# A nanobody against a Pseudomonas helix-turn-helix regulator

A histidine at the end of a helix stood out in this site on a Pseudomonas helix-turn-helix transcriptional regulator, since both the framework and CDR3 of the starting nanobody lay against it. All structures and outcomes described here were predicted by computation, and none was measured in a laboratory.

Target sequence: MARLEQIAPAPHPRAPATGGLCPRRERMVKQLILANLGDSLEVAELARACALSRSHFSRAFKCSTGLSPQEWIRQQRIQRAKELIIHSALSLTQISQECGFCDQAHFCHIFSRSEGVNPMTWRNHQLRVIAA

Starting nanobody: EVQVVESGGGLVQPGGSLRLSCAASGFPRSIMVMGIAWYRQAPGNQHERVAIIFTNGKTHYPDSVKGRFTISRDNAKNTGYLQMNSLKSEDTAVYYCARIVVDVDTNVWLTYWGQGTQVTVSS

Folding the sequences together gives this model.
């Protein structure tokens, strides 16, 4: 039996997609994003994987997920960063690189906007909770 | 039901080797594995991160085990491994496997933990 530990729930409600990506395309493109978070991800390449124009893809993705492709990617990169803070001894510079941020300053800015505190403060809080 | 089961622990003399396994099963089809990590905990101590392997195959180790431990995975068997060489008494601990996953349909990130396997390094 596995002990389940959830780091964060999905941040947005999801209604049935009408005019969005079909469920097969939606799952496929999300898997493609998740497999490549540490690399450059271009919206044009994601759209091509769905056989859609860039503008069509962006609208359909937002219809299906509630977020633009770039907003959704940033959200996943932050979630991965939180997992790496918890599960690895990587430095924030290394975590920034593994999550596909261009540098640590940019990572800290995006993380702080998402989580309300900088990554080091967040890390320190998580370590106290785990140790308790 | 999702299961994560560690095995391969035991008693070994200093300088010896063990290979731990972390077999997982029962993941819904919507689950995508993002990483596998190993932890250890000795009595009275905090959990210590021991190894991690990412989806791209990159690995990371703390200095305490670097060069002695090697994490690997076999995606076809849904199994992770920790090869532990040159074991020392300070490596004595319960070793836990963590499966870092995301449910692609709900966008929920989860960690599944096993129950642990004891490693004892003693004369």
């Amino acid at each position: 039996m596995a002990r389940l530990e959830q780091i964060a729930p999905a941040p947005h409600p999801r209604a049935p997609a009408t005019g969005g990506l079909c469920p097969r395309r939606e799952r496929m493109v999300k898997q493609l994003i998740l497999a490549n978070l540490g690399d450059s991800l271009e919206v044009a390449e994601l759209a091509r994987a769905c056989a859609l124009s860039r503008s069509h893809f962006s609208r359909a993705f937002k219809c299906s997920t509630g977020l633009s492709p770039q907003e959704w990617i940033r959200q996943q990169r932050i979630q991965r960063a939180k997992e790496l803070i918890i599960h690895s001894a990587l430095s924030l510079t290394q975590i920034s690189q593994e999550c596909g941020f261009c540098d640590q300053a940019h990572f800290c800015h995006i993380f702080s906007r998402s989580e309300g505190v900088n990554p080091m403060t967040w890390r320190n809080h998580q370590l106290r909770v785990i140790a308790a | 039901e999702v299961q994560v089961v560690e095995s391969g622990g035991g008693l070994v003399q200093p300088g010896g080797s063990l290979r731990l396994s972390c077999a997982a099963s029962g993941f819904p089809r919507s689950i995508m594995v993002m990483g596998i990590a190993w932890y250890r905990q000795a009595p009275g101590n905090q959990h210590e991160r021991v190894a991690i392997i990412f989806t791209n195959g990159k690995t990371h180790y703390p200095d305490s085990v670097k060069g002695r431990f090697t994490i690997s995975r076999d995606n076809a068997k849904n199994t992770g491994y920790l090869q532990m060489n040159s074991l020392k008494s300070e490596d004595t601990a319960v070793y836990y496997c963590a499966r870092i996953v995301v449910d692609v349909d709900t966008n929920v990130w989860l960690t599944y933990w096993g129950q642990g396997t004891q490693v004892t390094v003693s004369s």

Numbering is sequential along each chain, with no antibody scheme, making that target histidine His87. Every mutation was made in the nanobody, and each design was compared with the baseline, the best design up to that point.

## CDR3 and CDR1 along the helices

The first design changed asparagine 107 to tyrosine in CDR3. The asparagine had rested against target Trp72 and hydrogen-bonded to Gln75 and Gln76. The design ranked lower. Tyrosine reached target Lys30, Leu34 and Trp72, but binder Val104 lost contact with target Arg27 and Lys30, suggesting that the bulky ring displaced its neighbour.

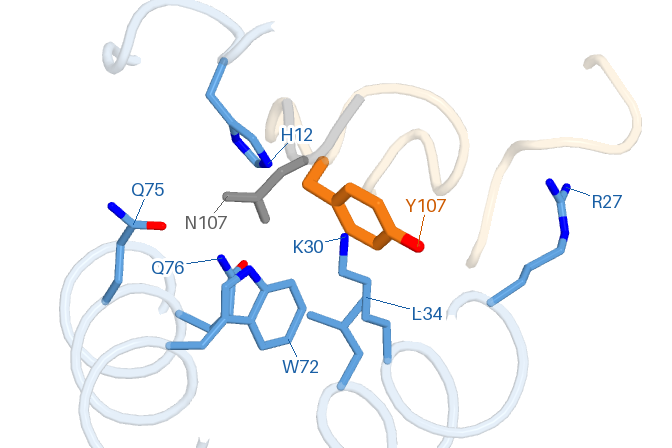
Asparagine 107 (gray) to tyrosine (orange), with target residues including Lys30, Leu34 and Trp72 in blue. Dashes in these pictures mark polar contacts in a single prediction; only those that persist from model to model count as bonds in the text.

Changing asparagine 107 to proline put the same contacts at stake. This gave a predicted gain and became the baseline. Proline kept target Trp72 without the hydrogen bonds, and binder Val104 gained target Leu34, so loop shape may have mattered more than those bonds.

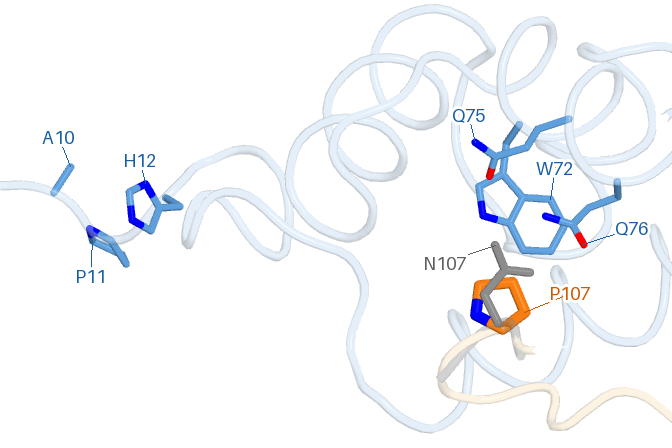
Asparagine 107 to proline, with target Trp72, Gln75 and Gln76.

In CDR1, methionine 32 to leucine replaced a side chain lying across target Gln31, Leu34 and Ala35. Predicted affinity decreased. The shorter, branched leucine apparently could not reach Gln31, and binder Met34 also lost its contact with target Leu34.

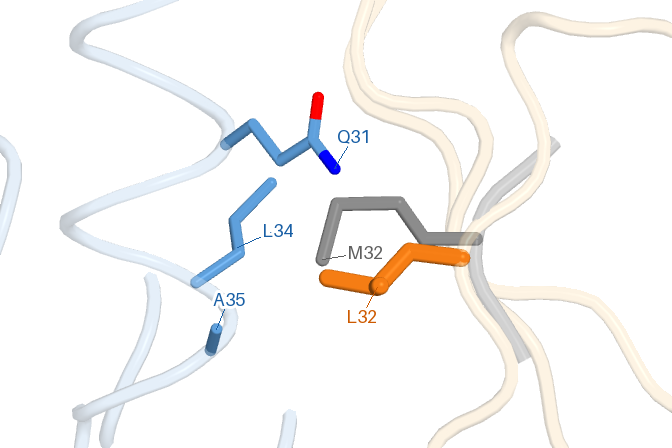
Methionine 32 to leucine, with target Gln31, Leu34 and Ala35.

## CDR2 and the patch around target Leu34

Isoleucine 52 to valine trimmed a CDR2 residue that sat against target His87 and Ser88. The design scored below the baseline. Valine only grazed both residues, so the missing carbon had probably been needed for close packing.

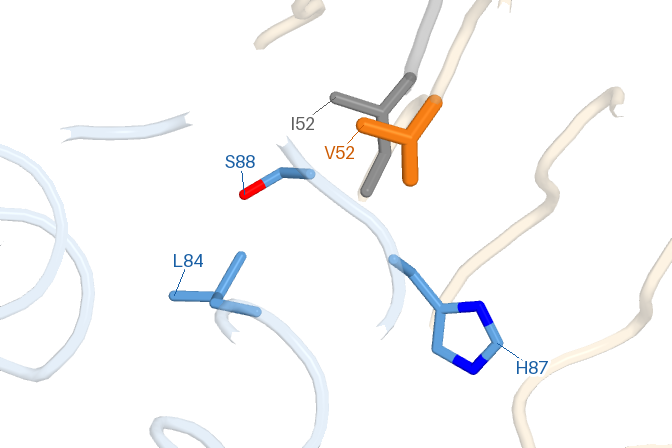
Isoleucine 52 to valine, with target Leu84, His87 and Ser88.

The next design paired lysine 58 to isoleucine in CDR2 with valine 104 to isoleucine in CDR3. The lysine had formed a salt bridge with target Glu98, while the valine had touched target Lys30, Gln31 and Leu34. The predicted loss was large. Ile58 still met Glu98 but could not pair with its charge, and Ile104 exchanged Leu34 for target Arg27. Either change could have been responsible.

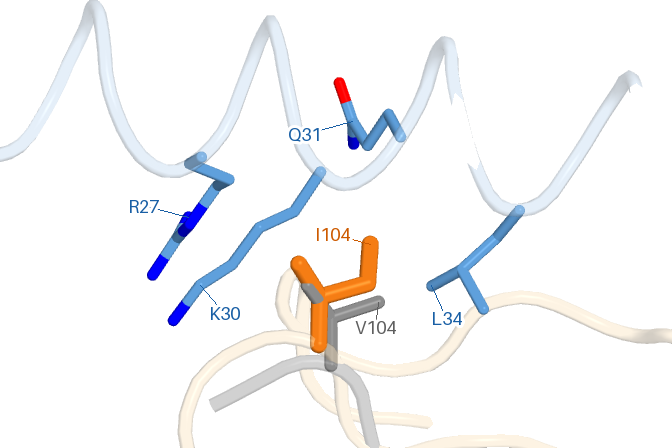
Valine 104 to isoleucine, with target Arg27, Lys30, Gln31 and Leu34.

Valine 102 to phenylalanine enlarged a CDR3 side chain resting on target Leu34. This design ranked far lower. Its complex could not be modelled reliably, so the idea that the ring was too big for the space remained an inference.

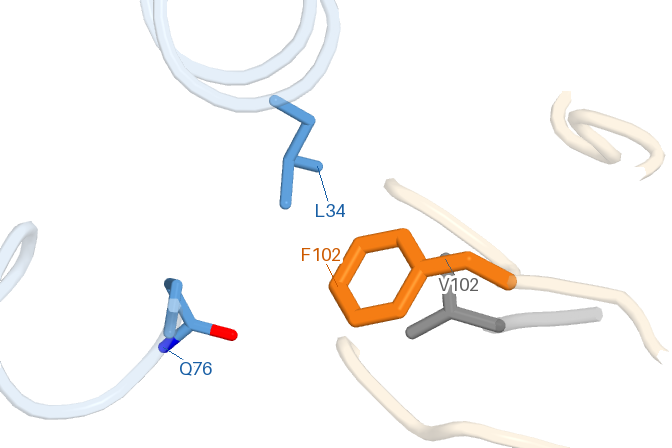
Valine 102 to phenylalanine, with target Leu34 and Gln76.

Methionine 34 to proline in CDR1 came together with proline 107 to glycine, replacing residues that touched target Leu34 and Trp72, respectively. The pair was predicted to be neutral and was not kept. Pro34 only brushed target Arg80, while the backbones of binder Gly107 and Asp105 gained hydrogen bonds to target Gln76 and Lys30. These may have offset the lost packing.

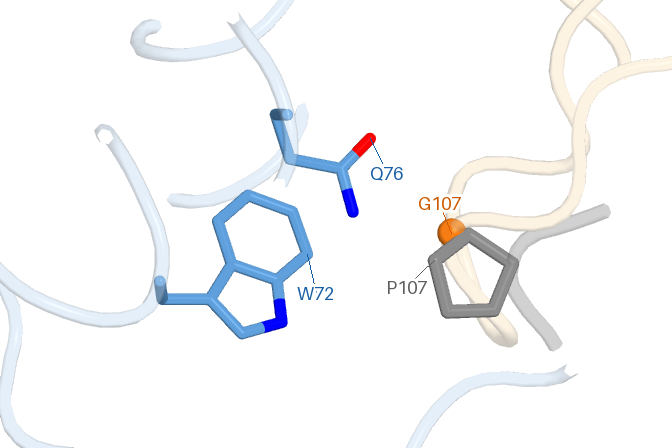
Proline 107 to glycine, with target Trp72 and Gln76.

Threonine 55 to asparagine altered a CDR2 position with no consistent target contact. Predicted affinity increased, and Asn55 joined Pro107 in the baseline. The asparagine lay at the fringe of target Leu34, Ala35 and Arg80, but those contacts were too faint to explain the result.

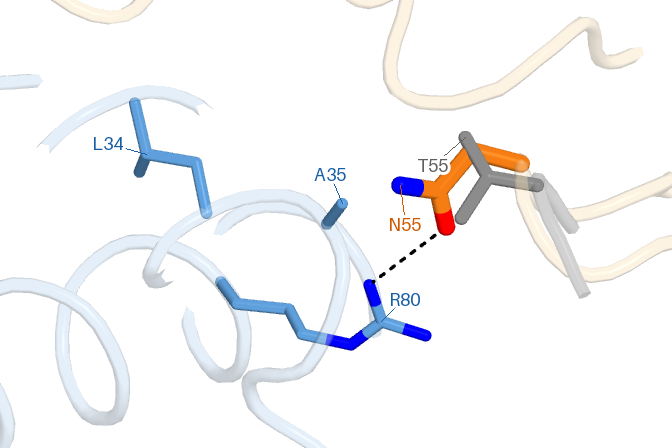
Threonine 55 to asparagine, with target Leu34, Ala35 and Arg80.

## CDR3 and the surroundings of target His87

Aspartate 105 to glycine and tyrosine 112 to glycine were combined in CDR3. The aspartate had made a salt bridge with target Arg27, and the tyrosine had covered target Ala2 and Leu4. The design scored far below the baseline and gave no dependable binding geometry. Lost side-chain contacts and a floppier loop were both plausible causes, and neither mutation could be singled out.

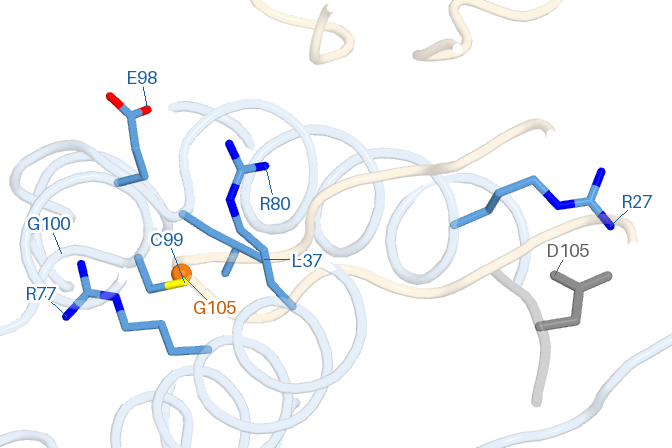
Aspartate 105 to glycine, overlaid on the earlier design's pose, with target residues including Arg27.

Isoleucine 100 to histidine changed a CDR3 residue seated against target Glu83 and His87. The mutation was predicted to be deleterious. Histidine kept both contacts and added a hydrogen bond to Glu83, but binder Tyr39 lost its bonds to target Ile86 and His87, and binder Met34 left target Leu34. The new bond apparently did not repay the disturbance around it.

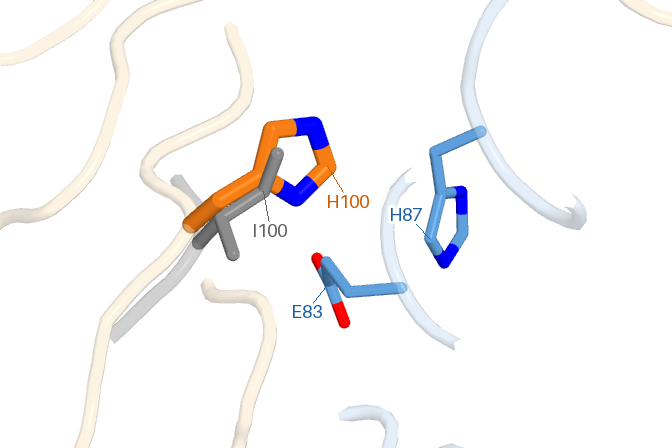
Isoleucine 100 to histidine, with target Glu83 and His87.

Isoleucine 52 to valine then recurred on the baseline carrying Asn55, where the isoleucine still met target His87 and Ser88. It again ranked lower. Valine hardly reached either residue, and binder Phe54 and His60 lost target Glu98 and Ala89, respectively, suggesting that isoleucine helped seat CDR2.

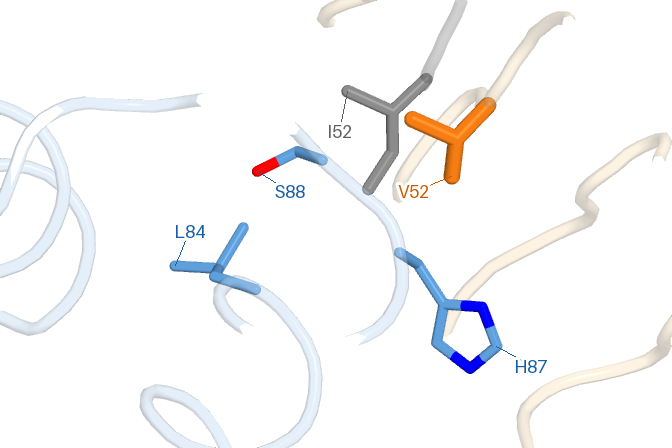
Isoleucine 52 to valine, beside target Leu84, His87 and Ser88.

Another design joined isoleucine 100 to glutamine with proline 107 to methionine. The isoleucine had contacted target Glu83 and His87, and the proline target Trp72. The result was a predicted loss. Gln100 made only a glancing contact with His87, although Met107 spread over target Leu34, Trp72 and Gln76. A preference for a nonpolar residue at 100 would fit both this and the histidine result, but the methionine could have contributed.

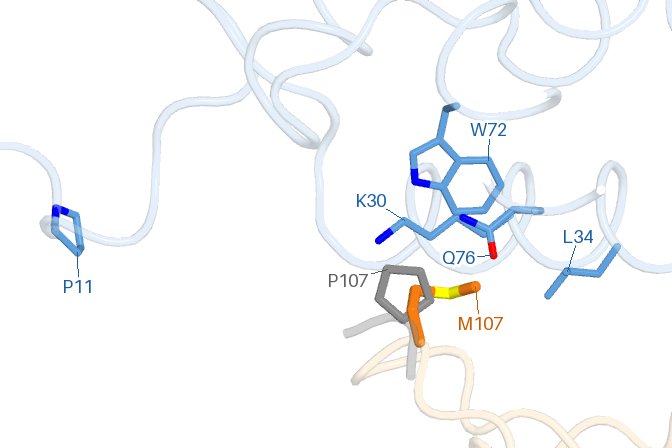
Proline 107 to methionine, with target Leu34, Trp72 and Gln76.

Valine 108 to lysine put a charge where CDR3 had touched target Gln6. The design scored level with the baseline and was not carried forward. Lysine found no steady partner, which suggested that the valine contact had been worth little.

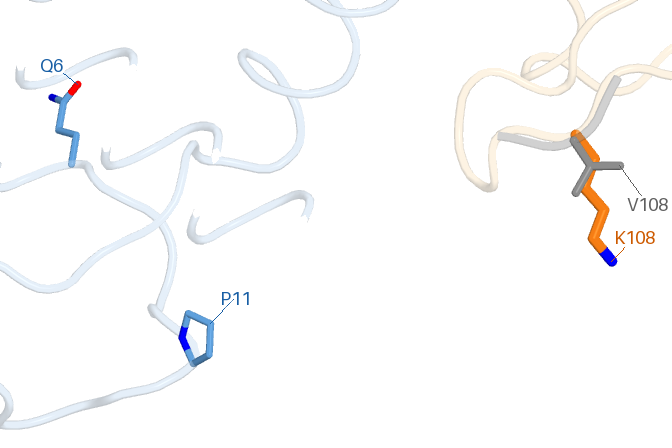
Valine 108 to lysine, with target Gln6 and Pro11.

Next door, tryptophan 109 to serine replaced a ring that lay among target Leu37, Gln79, Arg80 and Glu83 and hydrogen-bonded to Gln76. Predicted affinity decreased sharply. Serine bonded to Glu83 and, backbone to backbone, to target Ile7, while contacts shifted in CDR1 and CDR2. So small a residue probably could not replace the broad surface buried by the indole.

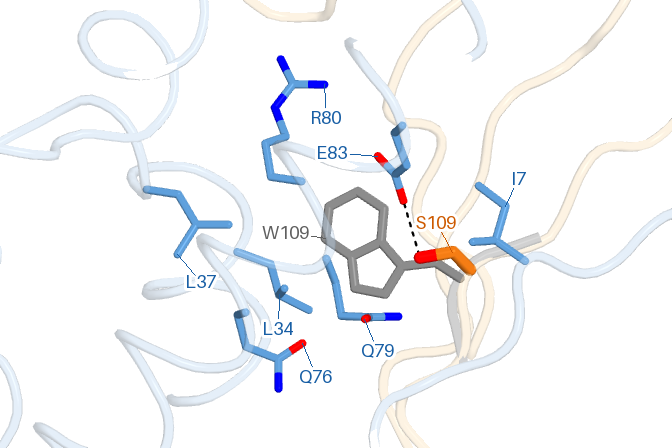
Tryptophan 109 to serine, with target Ile7, Leu37, Gln76, Gln79, Arg80 and Glu83.

## The flanks at target Glu98 and Gln76

Phenylalanine 54 to leucine in CDR2 was paired with proline 107 to glycine. The phenylalanine had touched target Leu84, Leu90 and Glu98, and the proline target Trp72. The design ranked higher, and both mutations entered the baseline. Leucine retained Leu84 and Glu98, and the backbones of binder Gly107 and Asp105 again bonded to target Gln76 and Lys30, although binder Met32 and His60 lost some packing. Glycine may have let the loop settle, this time with binder Met34 intact, but its share could not be separated from leucine's.

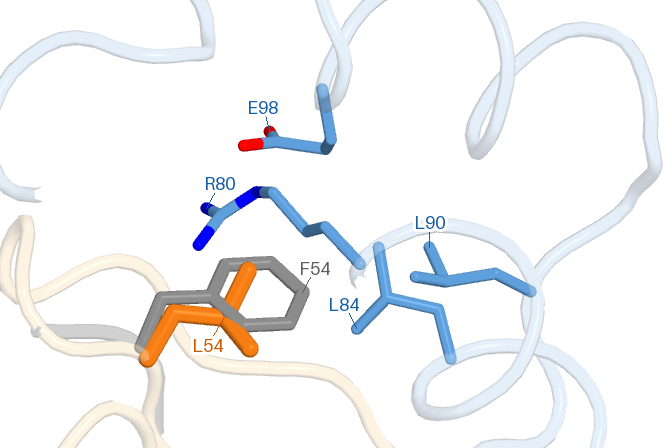
Phenylalanine 54 to leucine, with target Arg80, Leu84, Leu90 and Glu98.

Glycine 107 to glutamine added a side chain where the backbone had bonded to target Gln76. Predicted affinity was essentially unchanged, so glycine stayed. Glutamine lay against target Lys30, Trp72 and Gln76, while the backbone bonds from binder positions 105 and 107 disappeared, in what looked like an even trade.

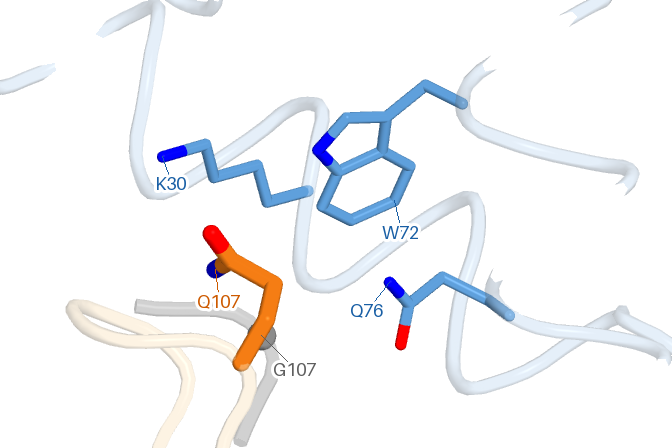
Glycine 107 to glutamine, with target Lys30, Trp72 and Gln76.

Lysine 58 to arginine swapped the salt-bridge partner of target Glu98. It was predicted to be neutral, and lysine was retained. Arginine preserved the bridge, suggesting that either positive side chain would serve. Elsewhere, binder His60 gained a hydrogen bond to Glu98, while framework Gln46 and Trp113 lost their target contacts.

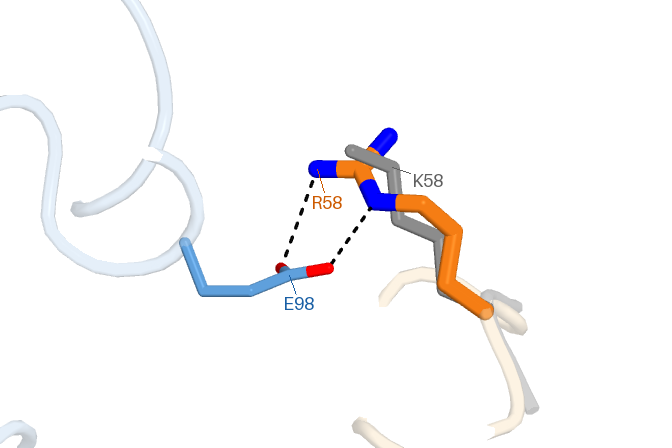
Lysine 58 to arginine, with target Glu98.

## The whole interface

The best design carried phenylalanine 54 to leucine, threonine 55 to asparagine and asparagine 107 to glycine, and it ranked far higher than the start. In its confidently modelled interface, binder Asn55 and Asn56 hydrogen-bonded to target Arg80 and Glu98, respectively.

Final nanobody: EVQVVESGGGLVQPGGSLRLSCAASGFPRSIMVMGIAWYRQAPGNQHERVAIILNNGKTHYPDSVKGRFTISRDNAKNTGYLQMNSLKSEDTAVYYCARIVVDVDTGVWLTYWGQGTQVTVSS

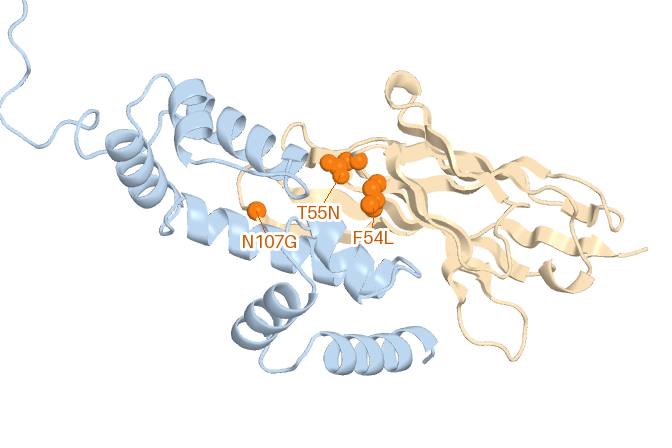
The final complex, with the target in pale blue, the nanobody in pale orange and side chains that differ from the start as orange spheres.

The predictions favored a binder that enclosed target His87 with isoleucines at 52 and 100, alongside hydrogen bonds from binder Tyr39, Arg49 and Thr111, which were never varied. Along the helices they favored tryptophan at 109, methionine at 32 and a compact valine at 102. A positive residue at 58 facing target Glu98 and an aspartate at 105 facing target Arg27 also looked worth keeping, although those charges were removed only in paired mutations.

In CDR2, asparagine was preferred to threonine at 55, and leucine at 54 did well in combination with glycine at 107. Position 107 also accepted proline or glutamine, and 108 tolerated lysine. The predictions argued against aromatic bulk at 102 or 107, polar replacements at 100, and shorter side chains at 32, 52 or 109.